The target is the GTPase-activating protein rrc-1 of Caenorhabditis elegans.

Target sequence: LELTDLYMRTGKKVPVIVEKCCASIEDQGIVTGIYRQCGIQSNIQRLRAKFDSGAEPDLHEFGQRDIYSVSSLLKQYFRQLPNPLFTYQAYPKLIEAFEKEDSLSEKVESLRFSLETMPEAHYRTAKFLMEHLTRLCKSKSLTDMTSKNLAIVWSPNLFRPPPTLNGADTHLLSGLNVHTAICDFFIENSESLF

Starting antibody Fv, with the heavy chain (HC) and light chain (LC) each numbered sequentially: VH: QVQLVQSGSELKKPGASVKVSCKASGYTFTDYYMNWVRQAPGQGLEWMGEIDTNTGKPNYADDFTGRFVFSLDTSVSTAYLQISSLKAEDTAVYYCARDTFYDLGYYFDYWGQGTLVTVSS VL: DIVMTQSPDSLAVSLGERATINCKSSQSVLYESNNKNYLAWYQQKPGQPPKLLIYWASTRESGVPDRFSGSGSGTDFTLTISSLQAEDVAVYYCQQYYNWPTFGQGTKLEIK

Computed backbone of the complex, before any changes:
């Protein structure tokens, strides 16, 4: 289901699954390797089925037993979006703005402009997620997850090049993982970007 | 007191259908997943799948994704297993067994007494 | 699928003696984030459904006699009956619930 379609159906700019999973992880997920370690697959499937049915499960008890299933489900949600969080349309502009050799302040301004072109549901959800990850970085001594570590595990779920980009499977970032770098930048600079 | 009571034994011919019931009492039916487990004569236990008693959504083990259908009637706290196009190899005892979503596990604390389904020509 | 293998397939033990049943999983069922082994043991007497004895490898279900104990971790698990009683004649199954559940093939316990 598209983020914009979900927003139109529910009136909520940030999906319930995103809000509930982030809250659960901030409450119970300050643990070693959060977002890096995978949860138990059967637990992830049961939890996904609850959210797909329209239920709003209470994650407190679930998280006490298997918080890595909650974090795994959240990553899976973003990976399965038909239009990725940062959208196919914004992707070329975001990459161009990030790779341009200019000052930090000019880079932030250019990225902000490109982010603001995204549909409201994408913008608000991206803001919510990046701010969540920024807050989580404050606990790196407990989780072993720096902003770079979070970017490594999160970027594959947030960015996909448009299908029409050069028509090849090869990314412009062959030999350099720009998706991780831009994700890390977003996590480190979320307050100025959103 | 938790109790799962299943319907009586069935004798069927190949190609027929059977519907086994499992009536729950002594607990809130929709708080626990219901599971189905098969035991062929002289053989061990084989998990067939589960049904979410709150949403009615089934999840079948790979070998049971065809002729086997799980369903519910929550108004009478009852789960059903229907087997269509019966084959001789479907001869087995079929058990219902419960677990809980929030216990994150497929261990089964209460079992029905079992329903023998015999398929012979 | 996680394959559960029990040994022995059958066992004869004298009344009052110790019975030991082993279970090995094809991969670890220890979930390191909560440090729990996702393993259960069941007793199935002739003509009856299985009855839960042990969960989390070593936690005794309510109403199960103290003579039943479970031990082990990771891939190797043991059910022990410390002083065999006549009513303990049954087939015993281990079962993992680390992922989609699978059962061992069973161990038949008889009085010697």
């Amino acid at each position: 289901l598209e983020l914009t379609d979900l927003y139109m159906r529910t009136g909520k700019k940030v999906p319930v699954i995103v809000e509930k999973c982030c809250a659960s992880i901030e409450d119970q997920g300050i643990v070693t390797g959060i977002y890096r370690q995978c949860g138990i697959q059967s637990n992830i499937q049961r939890l996904r089925a609850k959210f797909d049915s329209g239920a709003e499960p209470d994650l407190h008890e679930f998280g006490q037993r298997d918080i890595y299933s909650v974090s795994s489900l959240l990553k899976q949600y973003f990976r399965q979006l038909p239009n990725p969080l940062f959208t196919y349309q914004a992707y070329p502009k975001l990459i161009e703005a990030f790779e341009k050799e200019d000052s930090l302040s000019e880079k932030v301004e250019s990225l902000r402009f490109s982010l603001e072109t995204m549909p409201e549901a994408h913008y608000r959800t991206a803001k919510f997620l990046m701010e969540h990850l920024t807050r989580l970085c404050k606990s790196k001594s407990l989780t072993d997850m720096t902003s770079k570590n979070l970017a490594i595990v999160w970027s594959p779920n947030l960015f996909r090049p448009p299908p029409t980009l050069n028509g090849a499977d090869t990314h412009l970032l062959s030999g350099l993982n720009v998706h991780t770098a831009i994700c890390d930048f977003f996590i480190e600079n979320s307050e100025s970007l959103f | 007191q938790v109790q799962l009571v299943q319907s009586g034994s069935e004798l069927k011919k190949p190609g027929a259908s059977v519907k086994v019931s499992c009536k729950a009492s002594g607990y809130t039916f929709t708080d626990y997943y219901m599971n189905w487990v098969r035991q062929a004569p002289g053989q061990g236990l084989e998990w067939m799948g589960e049904i979410d008693t709150n949403t009615g959504k089934p999840n079948y083990a790979d070998d049971f994704t065809g002729r086997f259908v799980f369903s519910l009637d929550t108004s009478v706290s009852t789960a059903y297993l229907q087997i269509s196009s019966l084959k001789a190899e479907d001869t087995a005892v079929y058990y219902c067994a419960r677990d809980t979503f929030y216990d994150l596990g497929y261990y089964f604390d209460y079992w029905g007494q079992g329903t023998l389904v015999t398929v012979s020509s | 699928d996680i394959v559960m293998t029990q040994s022995p397939d059958s066992l004869a033990v004298s009344l009052g003696e110790r019975a030991t049943i082993n279970c090995k999983s094809s991969q670890s069922v220890l979930y390191e984030s909560n440090n729990k082994n996702y393993l259960a043991w069941y007793q199935q007497k002739p003509g009856q459904p299985p009855k839960l004895l042990i969960y989390w490898a070593s936690t005794r279900e309510s109403g199960v006699p103290d003579r039943f104990s479970g031990s082990g971790s990771g891939t190797d698990f043991t059910l022990t009956i410390s002083s065999l009683q006549a009513e303990d004649v049954a087939v015993y199954y281990c079962q993992q619930y680390y992922n989609w559940p699978t059962f061992g093939q069973g161990t038949k316990l008889e009085i010697k």

All structures and effects on binding described here are computed, and none has been tested at the bench.

Let's talk about the first step, HC p.Thr100Asp with LC p.Tyr97Arg. The pair is predicted to help binding greatly, and it becomes the template, the design on which further edits are made. The starting antibody cannot be placed on the target with any confidence, so we have no old contacts to compare. In the new model, HC Asp100 in CDR-H3 makes no lasting contact, and LC Arg97 in CDR-L3 only grazes the target's Ser42. That hardly explains so large a gain. An effect on loop shape is plausible, but we cannot assign it to either edit.

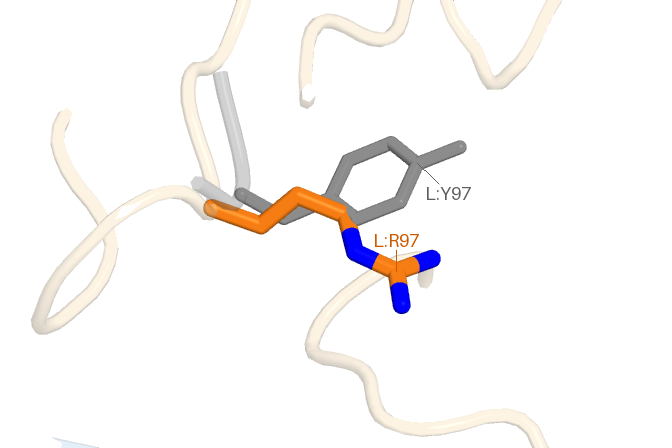
LC p.Tyr97Arg, with the old side chain gray and the new one orange; target residues are blue in close-ups, but none is near enough to appear here. Throughout, dashed lines are the polar contacts of just the one model drawn; the description keeps to bonds found in a majority of the models.

The binding call for LC p.Tyr31Ser is a predicted loss. In the template, this CDR-L1 tyrosine lies against the target's Gly39, Ile40 and Asp66 and hydrogen-bonds to the aspartate. Serine keeps only the Ile40 contact. CDR-H3 is affected too, as HC Asp103 loses its salt bridge to target Arg65 and HC Leu104 leaves target Phe62 and Arg65 for Asn43. New hydrogen bonds from LC Ser33 to target Asp66 and from LC Arg97 to target Asn43 do not make up the difference. It seems to take a large ring to span these target loops, and the tyrosine stays.

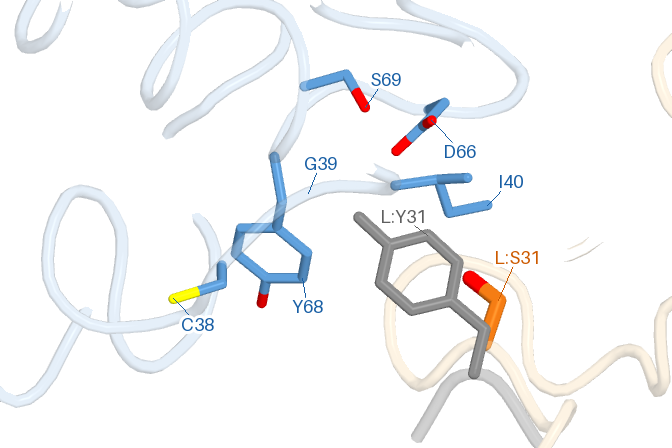
LC p.Tyr31Ser beside target Cys38, Gly39, Ile40, Asp66, Tyr68 and Ser69.

The next entry combines LC p.Glu32Ser, p.Arg97Trp and p.Pro101Ile, and the computed verdict is a slightly impaired binder. LC positions 32 and 101 have no stable partner on the target before or after, and tryptophan at 97 merely brushes target Ser42, as arginine does. Its bulk therefore buys no real packing. Meanwhile, target Gln45 trades its hydrogen bond with LC Trp100 for one with HC Asn59. The small loss cannot be pinned on any single edit, and the template stands.

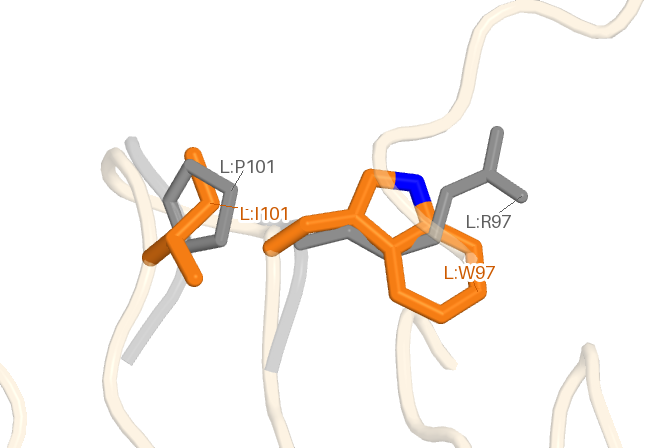
LC p.Arg97Trp and p.Pro101Ile, with no target residue close enough to draw.

With LC p.Arg97Thr and p.Trp100Ser, the modelled hold on the target loosens. LC Trp100 in CDR-L3 rests on Ser42 and Gln45 of a target helix and hydrogen-bonds to the glutamine. Serine, far shorter, does none of this, while threonine at 97 gives up only a marginal touch on Ser42. Losing the indole is the likelier cause, although the edits are not tested separately. Neither is kept.

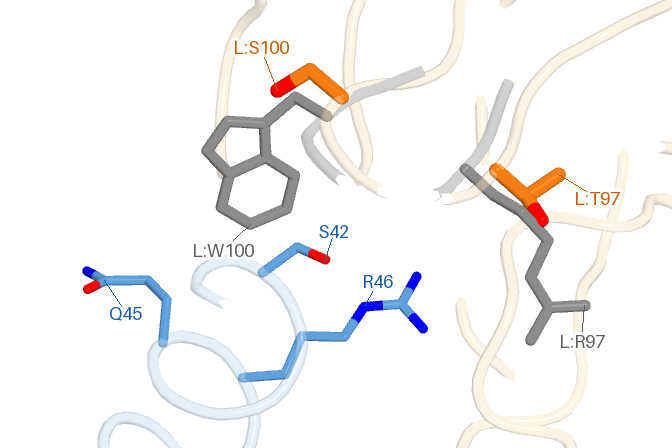
LC p.Trp100Ser and p.Arg97Thr with target Ser42, Gln45 and Arg46.

Binding after LC p.Glu32Ser and p.Arg97Tyr is predicted to be stronger, and this becomes the template. LC Ser32 just reaches target Gln37, whereas the glutamate has no regular contact. The restored LC Tyr97 does not engage the target, but HC Tyr106 gains a hydrogen bond to the backbone of target Ser42, so the benefit may be indirect. Notice that the template now differs from the start only by HC Asp100 and LC Ser32. The arginine from the first step is evidently dispensable in this setting.

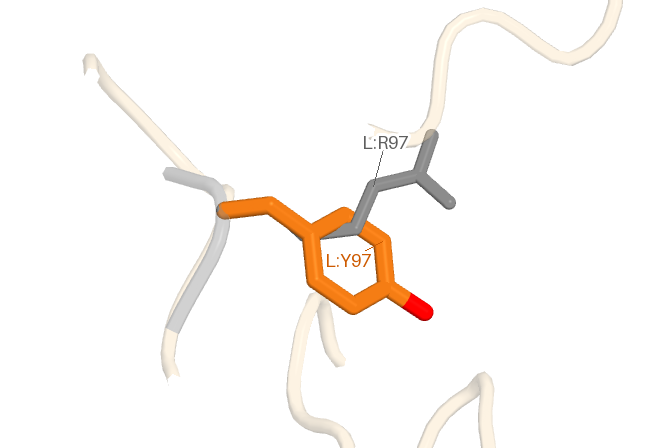
LC p.Arg97Tyr, with no target residue within drawing distance.

The variant carrying HC p.Asn54Asp, HC p.Tyr106Trp and LC p.Pro101Leu is expected to bind about as well as the template. In CDR-H2, HC Asp54 turns a faint contact with target Lys50 into a salt bridge. In CDR-H3, tryptophan still sits against target Ser42 and Arg46, but lacks the tyrosine's hydrogen bonds to the Ser42 backbone and to Arg46. LC position 101 stays out of contact. Elsewhere, HC Phe101 picks up target Leu47, while LC Trp100 loses its bond to target Gln45 and its packing against Arg46. Gains and losses may be cancelling, and the template is unchanged.

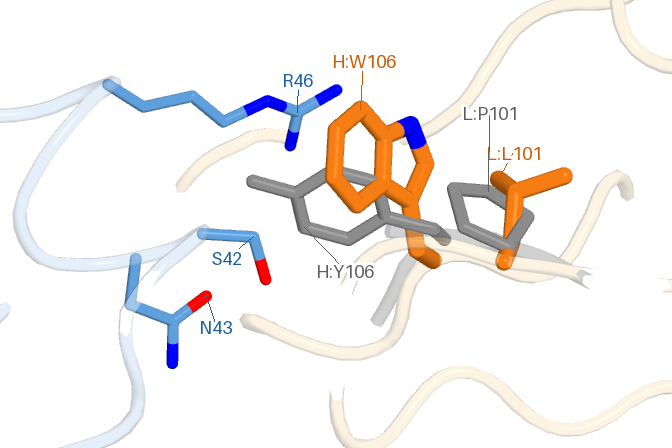
HC p.Tyr106Trp and LC p.Pro101Leu with target Ser42, Asn43 and Arg46.

Now consider HC p.Phe101Tyr, which hurts predicted binding. This CDR-H3 phenylalanine nestles among the target's Arg46, Lys50 and Phe62, and tyrosine retains only Lys50. Its neighbour, HC Tyr102, also loses both its packing and its backbone hydrogen bond with target Asp58. My reading is that the site suits a plain nonpolar ring, and that accommodating a hydroxyl displaces this part of the loop. Phenylalanine is retained.

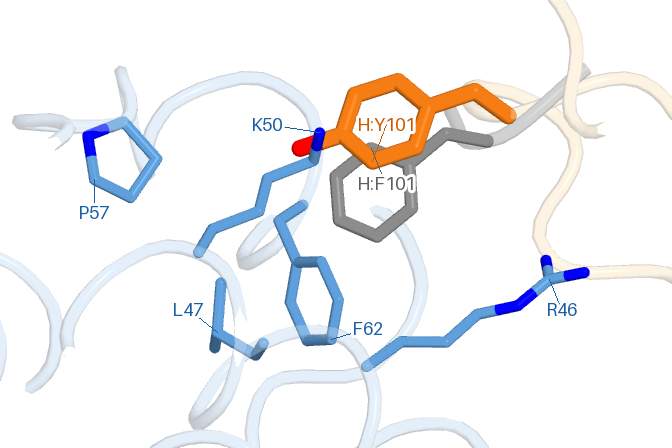
HC p.Phe101Tyr among target Arg46, Leu47, Lys50, Pro57 and Phe62.

For HC p.Asn54Asp with LC p.Pro101Leu, the computed call is a slight gain, and both edits enter the template. Aspartate again forms a salt bridge with target Lys50, which asparagine scarcely reaches, a sensible match of opposite charges. LC Leu101 makes no steady contact itself, but the adjacent LC Trp100 backbone now hydrogen-bonds to target Ser42, perhaps because removing proline frees the loop. HC Lys57 loses its packing against target Ala49. This variant is the sixth step without HC p.Tyr106Trp, which suggests a small preference for tyrosine there.

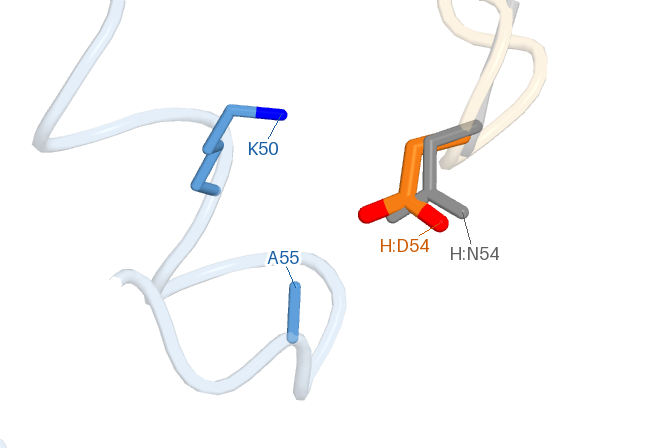
HC p.Asn54Asp with target Lys50 and Ala55.

On HC p.Asp103His, the predicted verdict is an impaired binder. The CDR-H3 aspartate forms a salt bridge with target Arg65, whereas histidine has no negative charge to offer and only skims it. LC Trp100 also loses its hydrogen bonds to target Ser42 and Gln45, although HC Asn59 bonds to Gln45 and LC Ser32 to target Gln37. The cost could come from the missing charge, the disturbance at LC Trp100, or both. The template keeps its aspartate.

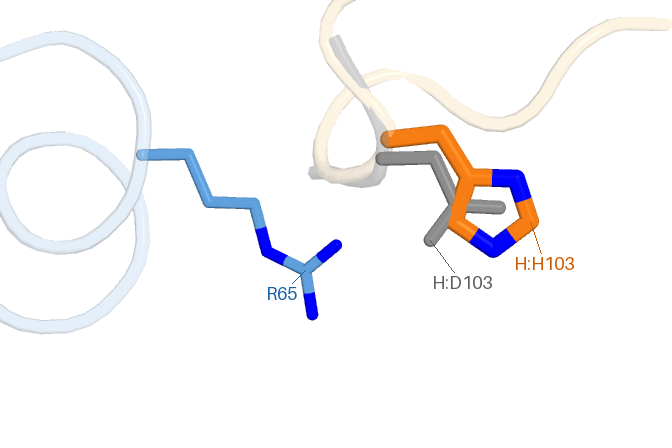
HC p.Asp103His next to target Arg65.

With HC p.Asp54Asn, LC p.Asn34His and LC p.Leu101Ile, the predicted hold is essentially unchanged. In CDR-L1, where asparagine barely meets target Arg65, histidine hydrogen-bonds to that residue's backbone and leans on target Tyr68. Against that, the salt bridges from HC position 54 to target Lys50 and from HC Asp103 to Arg65 disappear. LC Ile101 has no regular partner on the target. It looks like an even trade, and nothing is carried forward.

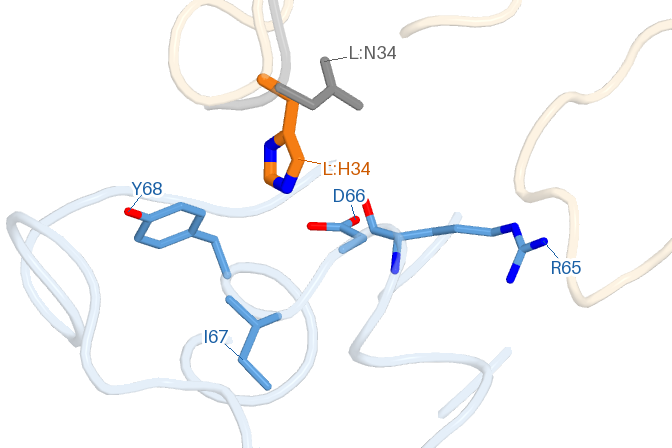
LC p.Asn34His with target Arg65, Asp66, Ile67 and Tyr68.

Modelled binding after HC p.Asn59Thr, LC p.Ser32Glu and LC p.Leu101Ile is about the same, so the template stays. None of these positions, in CDR-H2, CDR-L1 and CDR-L3 respectively, holds the target before or after. HC Lys57 regains target Ala49, HC Leu104 leaves target Asp66, and HC Asp103 again loses its salt bridge to target Arg65. That bridge can apparently go without a net penalty, so I would hesitate to blame it alone for the HC p.Asp103His result.

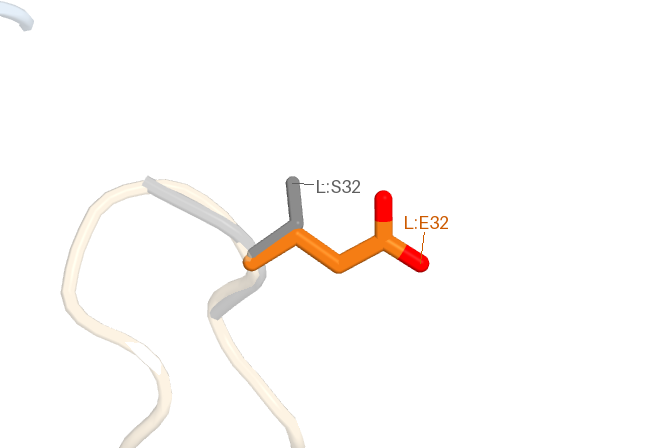
LC p.Ser32Glu, with no target residue near enough to show.

The variant with LC p.Leu101Ile alone is predicted to be a better binder than the template, and replaces it. Neither side chain makes a lasting target contact, and the only change elsewhere is that HC Leu104 comes off target Asp66, so the contacts do not explain the gain. A beta-branched residue may support CDR-L3 better beside LC Trp100. Since the same edit brings no net gain in the previous two steps, its companions there probably offset it.

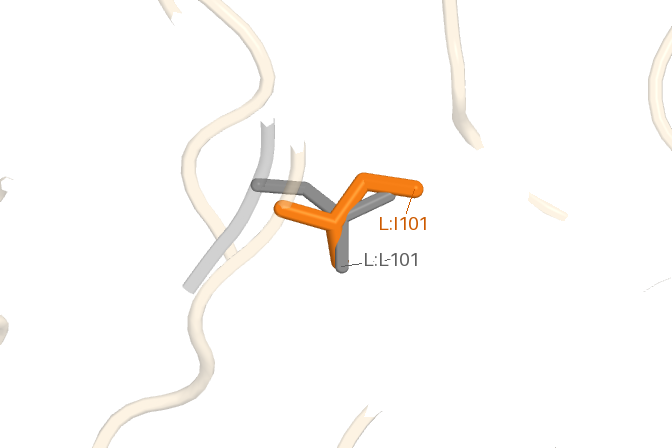
LC p.Leu101Ile, with no target residue in drawing range.

Let's turn to LC p.Tyr98Met, which makes no appreciable difference to predicted binding. In CDR-L3, methionine lies against target Ile40 just as tyrosine does, suggesting that nonpolar surface matters more here than the ring or its hydroxyl. HC Leu104 returns to target Asp66 and LC Tyr31 gains a hydrogen bond to the backbone of target Cys38, without evident benefit. The edit is not adopted.

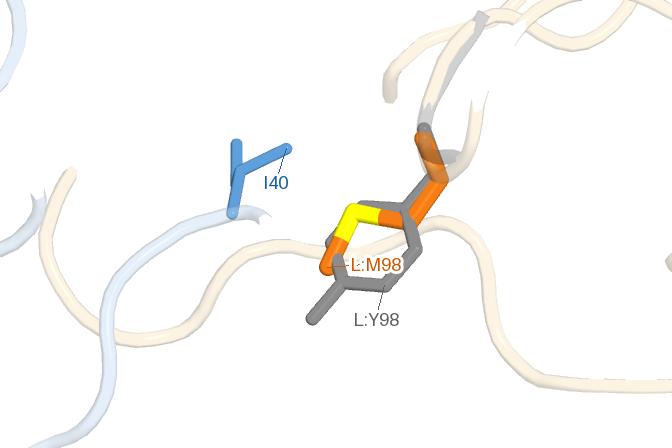
LC p.Tyr98Met beside target Ile40.

The computed call for HC p.Lys57Leu is no real change. Leucine in this CDR-H2 position settles against target Ala49, which lysine only grazes, and LC Tyr31 again bonds to the target's Cys38 backbone. Leucine against alanine is a reasonable hydrophobic match, but packing at Ala49 comes and goes across the steps without tracking the outcome, so it appears to count for little. Lysine stays.

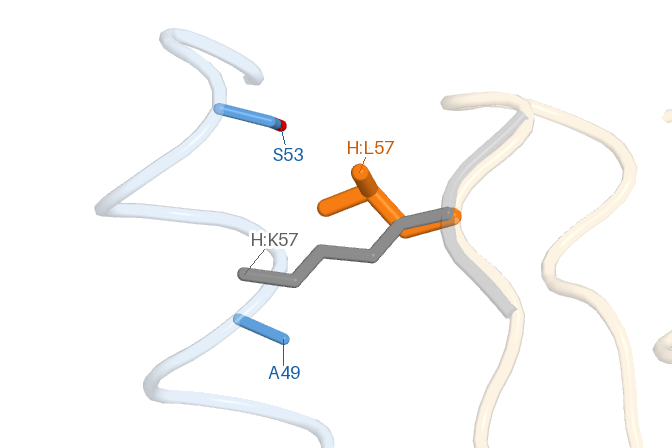
HC p.Lys57Leu with target Ala49 and Ser53.

The best design is therefore the template from the twelfth step, carrying HC p.Asn54Asp, HC p.Thr100Asp, LC p.Glu32Ser and LC p.Pro101Ile. It is predicted to bind far better than the start, with a confidently modelled interface.

Final sequence: VH: QVQLVQSGSELKKPGASVKVSCKASGYTFTDYYMNWVRQAPGQGLEWMGEIDTDTGKPNYADDFTGRFVFSLDTSVSTAYLQISSLKAEDTAVYYCARDDFYDLGYYFDYWGQGTLVTVSS VL: DIVMTQSPDSLAVSLGERATINCKSSQSVLYSSNNKNYLAWYQQKPGQPPKLLIYWASTRESGVPDRFSGSGSGTDFTLTISSLQAEDVAVYYCQQYYNWITFGQGTKLEIK

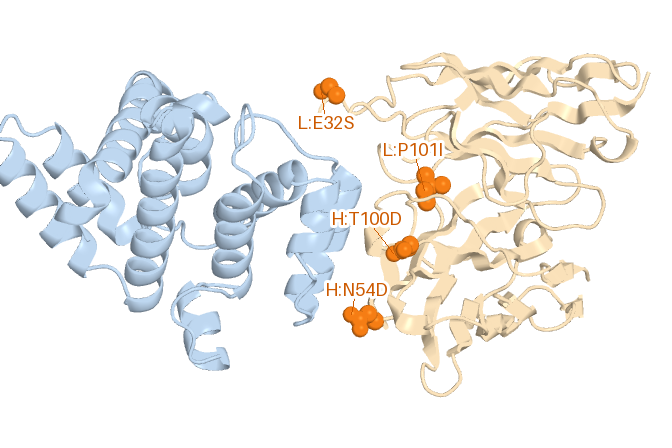
The whole final complex, with the target pale blue, the binder pale orange and the side chains that differ from the start as orange spheres.

What the predictions favor against this target is acidic side chains facing its basic helix, with aromatic rings packed alongside. HC Glu50 and Asp99 pair with target Arg46, which HC Tyr33 also contacts, while HC Asp52 and Asp54 pair with target Lys50. Of these binder positions, only 54 is probed by an edit. HC 101 does better with phenylalanine than tyrosine against target Arg46, Lys50 and Phe62, and HC Tyr102 and Leu104 extend the packing around Phe62. HC 106 slightly favors a hydrogen-bonding tyrosine over tryptophan. HC 103 favors aspartate over histidine, even though its salt bridge is not a steady feature of the final model.

On the light chain, the models favor tyrosine at LC 31 across target Gly39, Ile40 and Asp66, and probably tryptophan at LC 100 against target Ser42 and Gln45. Either tyrosine or methionine at LC 98 can cover Ile40. Away from direct contact, isoleucine is preferred to leucine at LC 101, and HC Asp100 and LC Ser32 are worth keeping, though neither is tested alone. The changes to avoid, as far as predicted binding goes, are shrinking LC Tyr31 or Trp100 to serine, adding a hydroxyl to HC Phe101, and replacing the acid at HC 103 with histidine.